The surface that the antibody covered on its target, a 4Fe-4S dicluster domain-containing protein from Thermoprotei, ran from the end of a helix across a loop to neighboring strands. It offered aromatic and aliphatic side chains interspersed with charged ones.

Target sequence: MSGEITNVISKDNGRFRVNIIIDRCKECGLCVYVCPRRVLRISNRINKLGYRTVEPAHIERCIGCRSCEYVCPDFAIFIEVVKK

Starting antibody Fv: VH: EVQLQESGPSLVKPSQTLSLTCSVTGDSVTSGVWSWIRKFPGNKLEYMGYILYGGRTGYHPSLKSRISITRDTSKNQYYLQLNSVTTEDTATYYCASEGYGVWGAGTTVTVSS VL: DIVLTQSPATLSVTPGDSVSLSCRASQSIFTLLHWYQQKSHESPRLLIKYASTLESGIPSRFSGSGSGTDFTLSINSVETEDFGMYFCQQAFGTLRTFGGGTKLEIK

Folding the sequences together gives this model.
């Protein structure tokens, strides 16, 4: 689907960036559950589909393990490595 | 270490169903994203679809009417079925783990009378 | 579909040369870009994941860079075993796509 408009919310801690593709998130909570450092929570932000989206509430705790990325059934969250 | 191995027929007649099996060792087929990818003559790669946690699937739009990806967790296998094949489906078929970046060896399938 | 355009289509070099292969995406894919090598009669081998992270077991002469829409795979001092096809793959779209490939061949 070329030309897809994407609303992405990001936070980083200088080493890792957590990215949320807002309109893909369906509030399932799997990423919150699997995060070993409790970085994520369900927010009050409502997306186009009517779901409360996940947010990186405690970004300072992120270790870049990508467990959240791998478990998401909607491909709504991904990790990036911050250069330097 | 994760390893994947494709198995199935090397020759399928037009209008028949192509059925392939991917056997997975080293991790559970319920963990992560498990995909089927094919390489056409001329080196073009096409991502056909995937199966992931909870059994949810996603398919290439051009294949959606004739593709099915399923799994058997007790055998740690997942499967490709492609209905109503034509000679244009002749390709090398790979199963792959997205999380590990590991592909099977590939199986060449020819669709011919 | 997110289109990945690889250039050049063919790159002819002598062993020992240093080279760069380009992959351009039709929209931002952030850093969700992987590079694969495929030699004749083999399955693709992951070289670089997430634009710049070298896969375990891959020689350090391989490196990747870029983000957004422009990505580069670099090979410092090409060795004879490096000749073959190189593909980029994006993992941002729910439908993953591949580039058309760059053939690295001996001059």

Nothing was measured in a laboratory: every structure was predicted, and every outcome was computed from it. Antibody residues are marked heavy or light and numbered sequentially along each chain; unmarked residues belong to the target.

The starting design served as the running best for the first candidate, heavy L52F/G99R. Heavy L52, in CDR-H2, had rested on P73 and F75, while heavy G99, in CDR-H3, only grazed Y70. Predicted binding surpassed that of the running best, and both mutations were kept. Heavy F52 lay along V71, C72 and P73, and heavy R99 leaned on Y70. The larger side chains probably covered more surface, although neither could be credited alone.

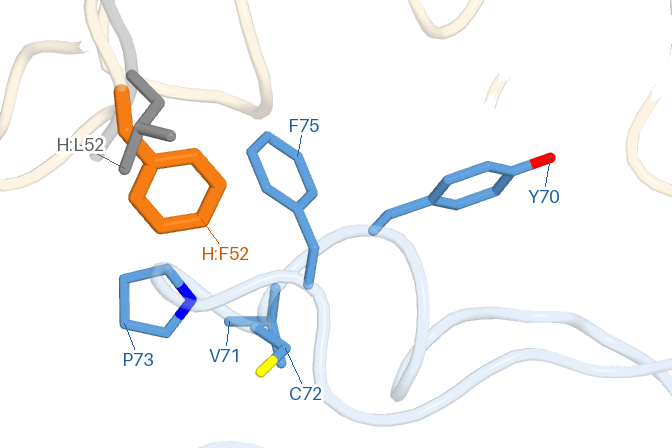
Heavy L52F beside Y70, V71, C72, P73 and F75, with the old side chain gray, the new one orange and target residues blue. The close-ups each come from a single predicted structure, whose polar contacts are dashed; the description keeps to bonds found in a majority of the models.

Heavy F52Y/Y53R added a hydroxyl to that phenylalanine and replaced the adjacent tyrosine, which touched L30 and V71. Affinity was predicted to stay about level, so the running best stood. Heavy Y52 hydrogen-bonded to the backbone of Y70, V71 and C72, but heavy R53 scarcely reached V71. New polar bonds may have offset lost packing.

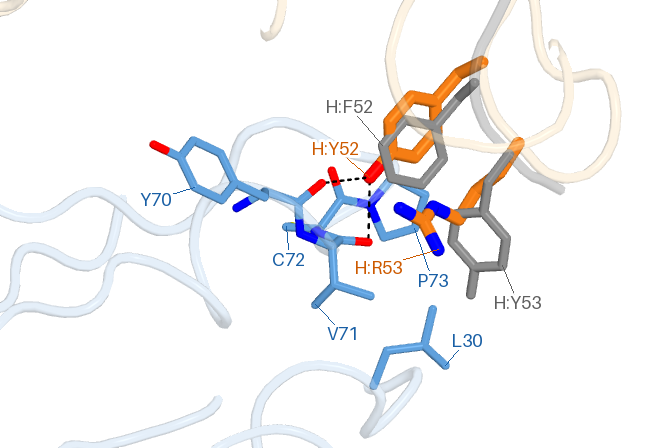
Heavy F52Y/Y53R with L30 and Y70 through P73.

Heavy E98R reversed the charge of a CDR-H3 residue that had no consistent contact with the target. Set against the running best, this variant was a stronger predicted binder, and it was carried forward. Heavy R98 and heavy F52 now met F75, and heavy Y53 hydrogen-bonded to the V71 backbone, while light R96 left F75 and heavy F52 left V71. Arginine can lie favorably against an aromatic ring, which may explain the gain, as may the surrounding adjustments.

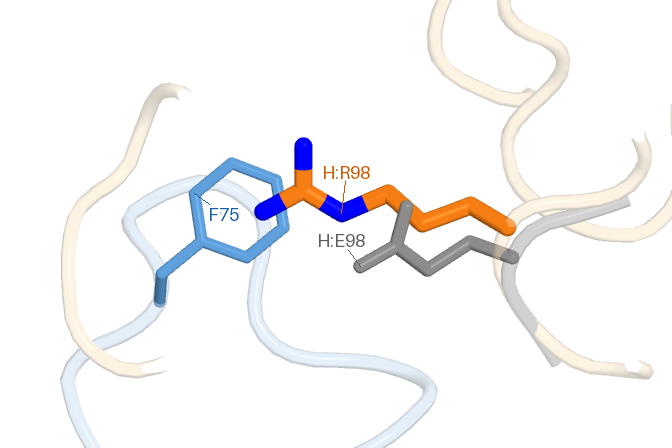
Heavy E98R beside F75.

The next candidate combined heavy R99P with light F92N. The arginine lay against Y70; the phenylalanine, in CDR-L3, covered I21 and F78 and made a backbone hydrogen bond to R24. With these mutations in place, the antibody was expected to bind far worse, and they were dropped. The pose shifted, heavy P99 hardly touched Y70, and light N92 hydrogen-bonded to R24 without covering the hydrophobic patch. Heavy Y50 and heavy F52 also lost F75. Reduced packing at either mutated site could have been responsible.

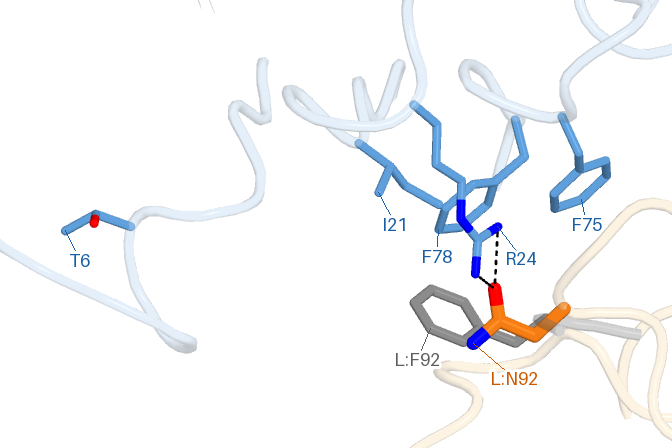
Light F92N with T6, I21, R24, F75 and F78.

Heavy R56M was paired with light S52D. Heavy R56 formed a salt bridge with D74 and a hydrogen bond to the P73 backbone, and light S52 hydrogen-bonded to K83. When the pair was modeled, the complex was about as stable as before, and neither mutation was retained. Heavy M56 rested on P73, light D52 formed a salt bridge with K83, and heavy Y53 lost its packing against V71. Either one salt bridge compensated for the other or neither mattered much.

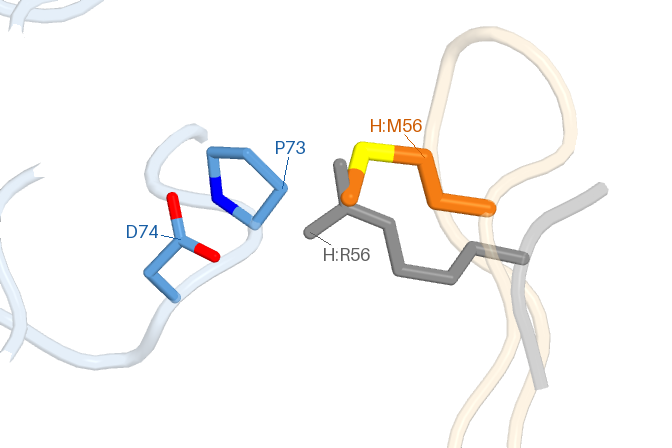
Heavy R56M beside P73 and D74.

Light G93N placed a side chain where a CDR-L3 glycine had just brushed R24. Introducing it left predicted affinity essentially unchanged, and the glycine stayed. The asparagine hydrogen-bonded to R24, while F75 gained light L32 but lost heavy Y50, heavy F52 and heavy R98. Those losses may have cancelled any benefit.

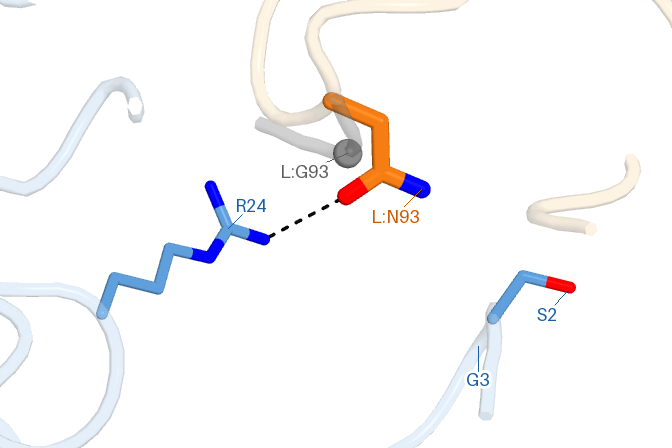
Light G93N with S2, G3 and R24.

Heavy Y50H and light Y50N changed a tyrosine in each chain. Heavy Y50 sat against F75, whereas light Y50, in CDR-L2, lay along R66 and hydrogen-bonded to E69. Predicted binding trailed far behind that of the running best, and the candidate was discarded. It could not be placed reliably on the target, so its contacts were unknown. The smaller polar side chains may have failed to fill one or both sites.

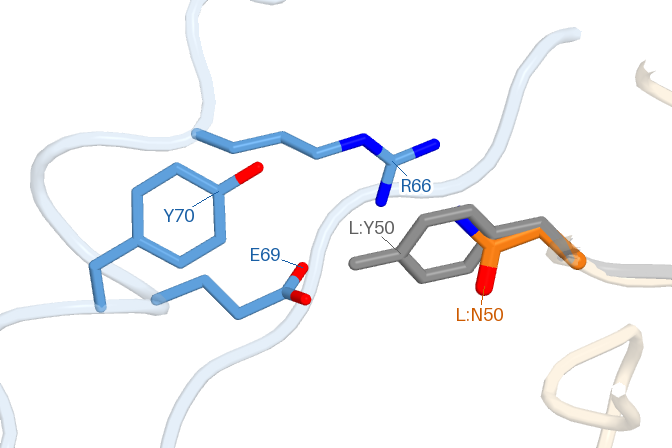
Light Y50N, with the variant laid onto the earlier design's pose, near R66, E69 and Y70.

Heavy R99G with light Y50F removed the side chain resting on Y70 and the hydroxyl of the tyrosine bonded to E69. Affinity was predicted to fall sharply, and both were rejected. Heavy G99 barely reached Y70; light F50 touched R66 and E69 but offered no hydrogen bond. The lost packing, the lost bond or both probably accounted for the decline.

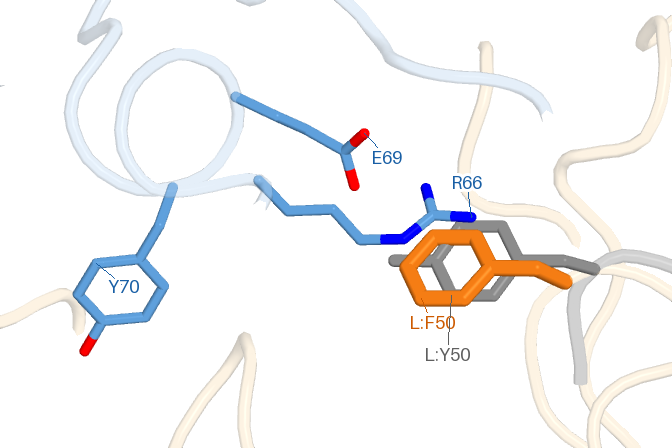
Light Y50F beside R66, E69 and Y70.

Heavy R56Q changed only the arginine that engaged D74 and the P73 backbone. In the model, the variant was roughly equivalent to the running best, which remained in place. Glutamine made just glancing contact with P73, suggesting that the salt bridge contributed little, as is common when water competes for the charges.

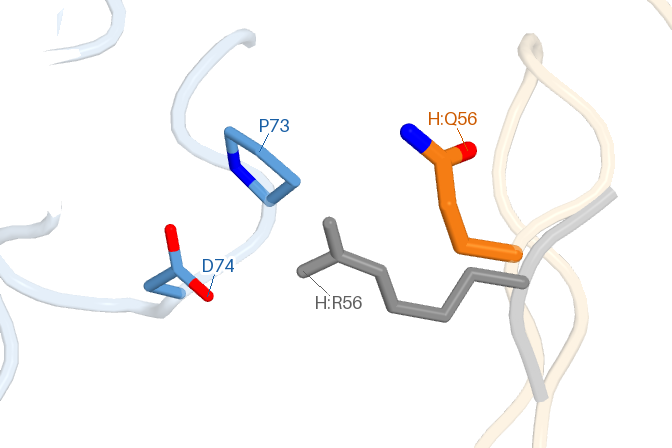
Heavy R56Q beside P73 and D74.

Heavy Y53F came with light G93L. The tyrosine touched V71 and hydrogen-bonded to its backbone, and the glycine lay at the edge of R24. This antibody was expected to bind far worse and was set aside. No dependable pose emerged, so contacts could not explain the result. The missing hydroxyl might have mattered, or leucine might have crowded or strained CDR-L3.

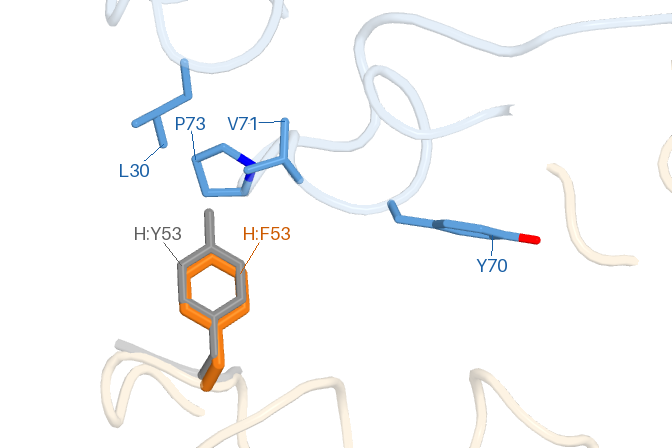
Heavy Y53F with L30, Y70, V71 and P73.

Heavy F52Y/Y53M altered the ring then lying on C72, P73 and F75, together with the tyrosine engaging V71. The modeled complex was stabilized, and this candidate became the running best. Heavy Y52 took over hydrogen bonding to the V71 backbone while touching P73, heavy M53 nestled against V71, and light Y50 gained packing with E69. Methionine probably suited the nonpolar valine better than the earlier arginine had, although heavy E98R had also arrived between those candidates.

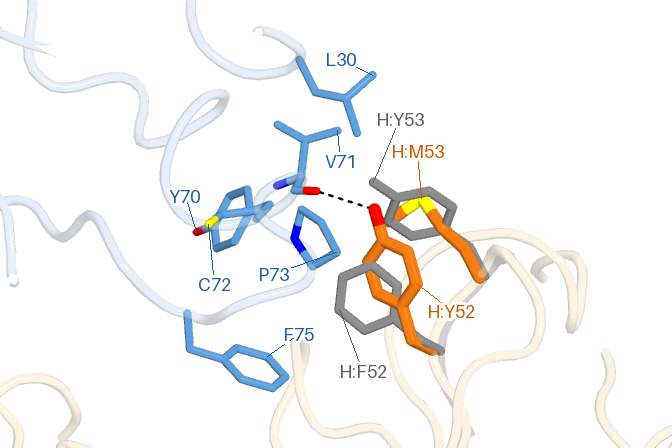
Heavy F52Y/Y53M with L30, Y70 through P73, and F75.

Heavy Y52R and light F30W replaced that new tyrosine and a CDR-L1 phenylalanine spanning V8, F78 and E80. Introducing them decreased predicted affinity, and neither was kept. Light W30 retained the same partners. Heavy R52 hydrogen-bonded to the backbone of P73 instead of V71, and heavy R56 lost its own bond to P73. The nearby arginines may have competed, though a cost from tryptophan's bulk could not be excluded.

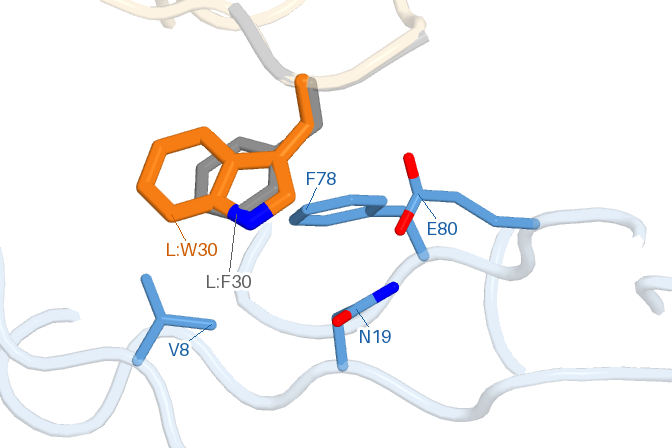
Light F30W with V8, N19, F78 and E80.

Light F30L/F92T exchanged both phenylalanines that met F78, one also touching V8 and E80, the other I21. Computed binding fell well short of that of the running best, so the phenylalanines stayed. In a shifted pose, both new residues reached I5, and light L30 still touched F78, but heavy V33, heavy Y50 and heavy R98 all lost F75. The rings may have helped position the entire Fv.

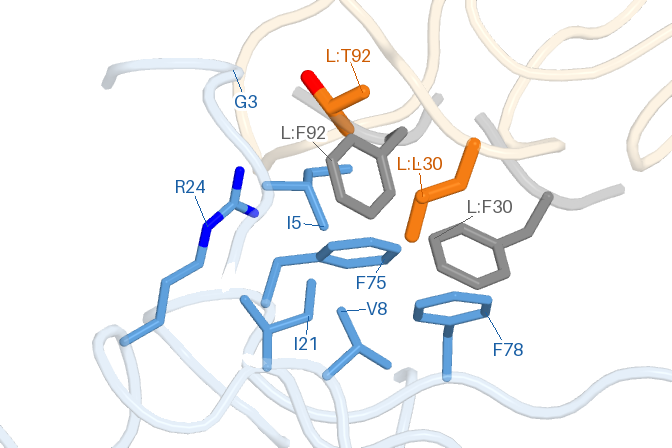
Light F30L/F92T with I5, V8, I21, R24, F75 and F78.

Heavy Y50W with light F30I enlarged a ring facing F75 and put a branched side chain in place of the ring over V8, F78 and E80. Affinity was predicted to drop steeply, and the pair was abandoned. The pose was too uncertain to interpret; crowding at F75 and poorer coverage of the strands were both possible.

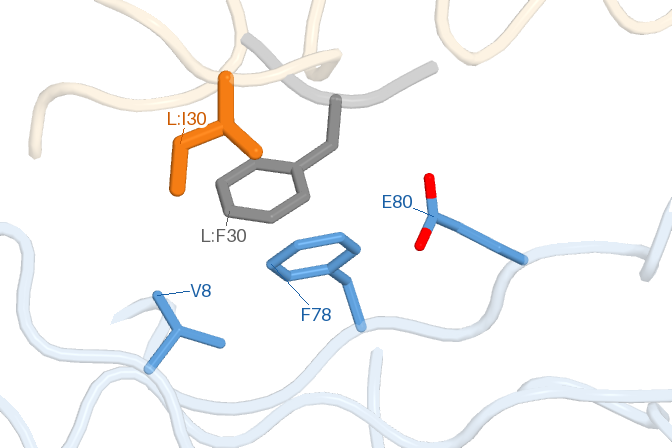
Light F30I beside V8, F78 and E80.

Light F92P alone replaced the residue that covered I21 and F78 and bonded through its backbone to R24. Compared with the running best, it was a much weaker predicted binder and was not adopted. The antibody shifted, the proline touched F75 instead, and heavy V33 and heavy Y50 lost that residue. Proline lacks both an aromatic ring and a backbone NH, and it restricts loop shape; any of these could have contributed.

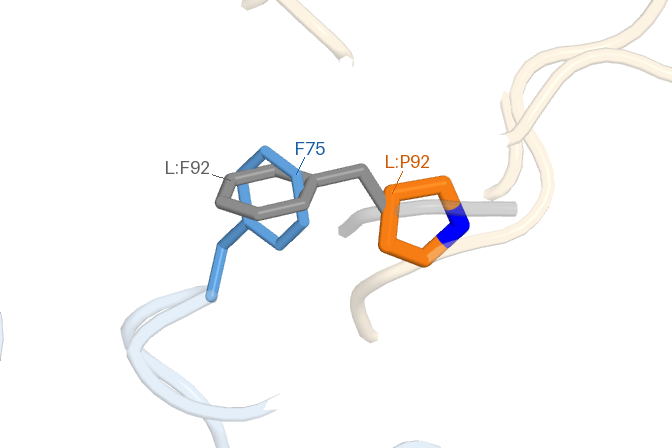
Light F92P near F75, with the old binder laid onto the new pose.

The best design overall carried heavy L52Y/Y53M/E98R/G99R and an unchanged light chain. Its interface was modeled with confidence, and its predicted binding was far better than that of the starting design.

Final sequence: VH: EVQLQESGPSLVKPSQTLSLTCSVTGDSVTSGVWSWIRKFPGNKLEYMGYIYMGGRTGYHPSLKSRISITRDTSKNQYYLQLNSVTTEDTATYYCASRRYGVWGAGTTVTVSS VL: DIVLTQSPATLSVTPGDSVSLSCRASQSIFTLLHWYQQKSHESPRLLIKYASTLESGIPSRFSGSGSGTDFTLSINSVETEDFGMYFCQQAFGTLRTFGGGTKLEIK

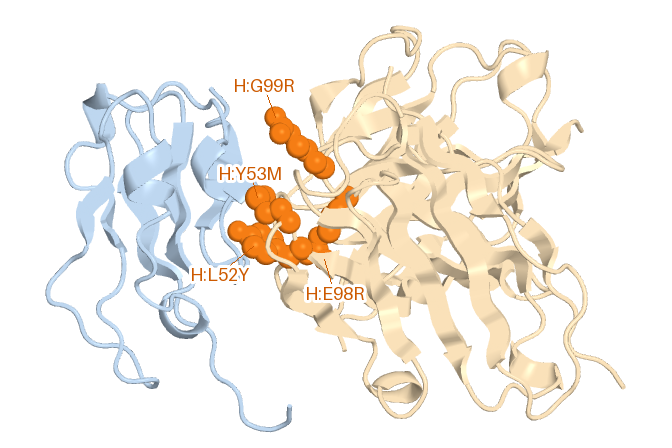
The whole final complex, with the target pale blue, the binder pale orange and side chains that differ from the start as orange spheres.

The predictions favored a binder that surrounded F75 with heavy V33, heavy Y50, heavy R98 and light T94, and reached Y70 with a long side chain such as heavy R99. Near V71 and P73, they favored a hydrogen-bonding aromatic at heavy 52 together with a flexible nonpolar residue at heavy 53. On the light chain, they favored phenylalanines at 30 and 92 around F78, and a tyrosine at 50 against R66 and E69. Heavy 56 tolerated methionine or glutamine, and new polar contacts to R24 or K83 brought no evident gain. The changes to avoid, with the caution that most were modeled in pairs, were removing the light-chain rings, replacing either chain's Y50, shortening heavy R99, and placing arginine at heavy 52 or leucine at light 93.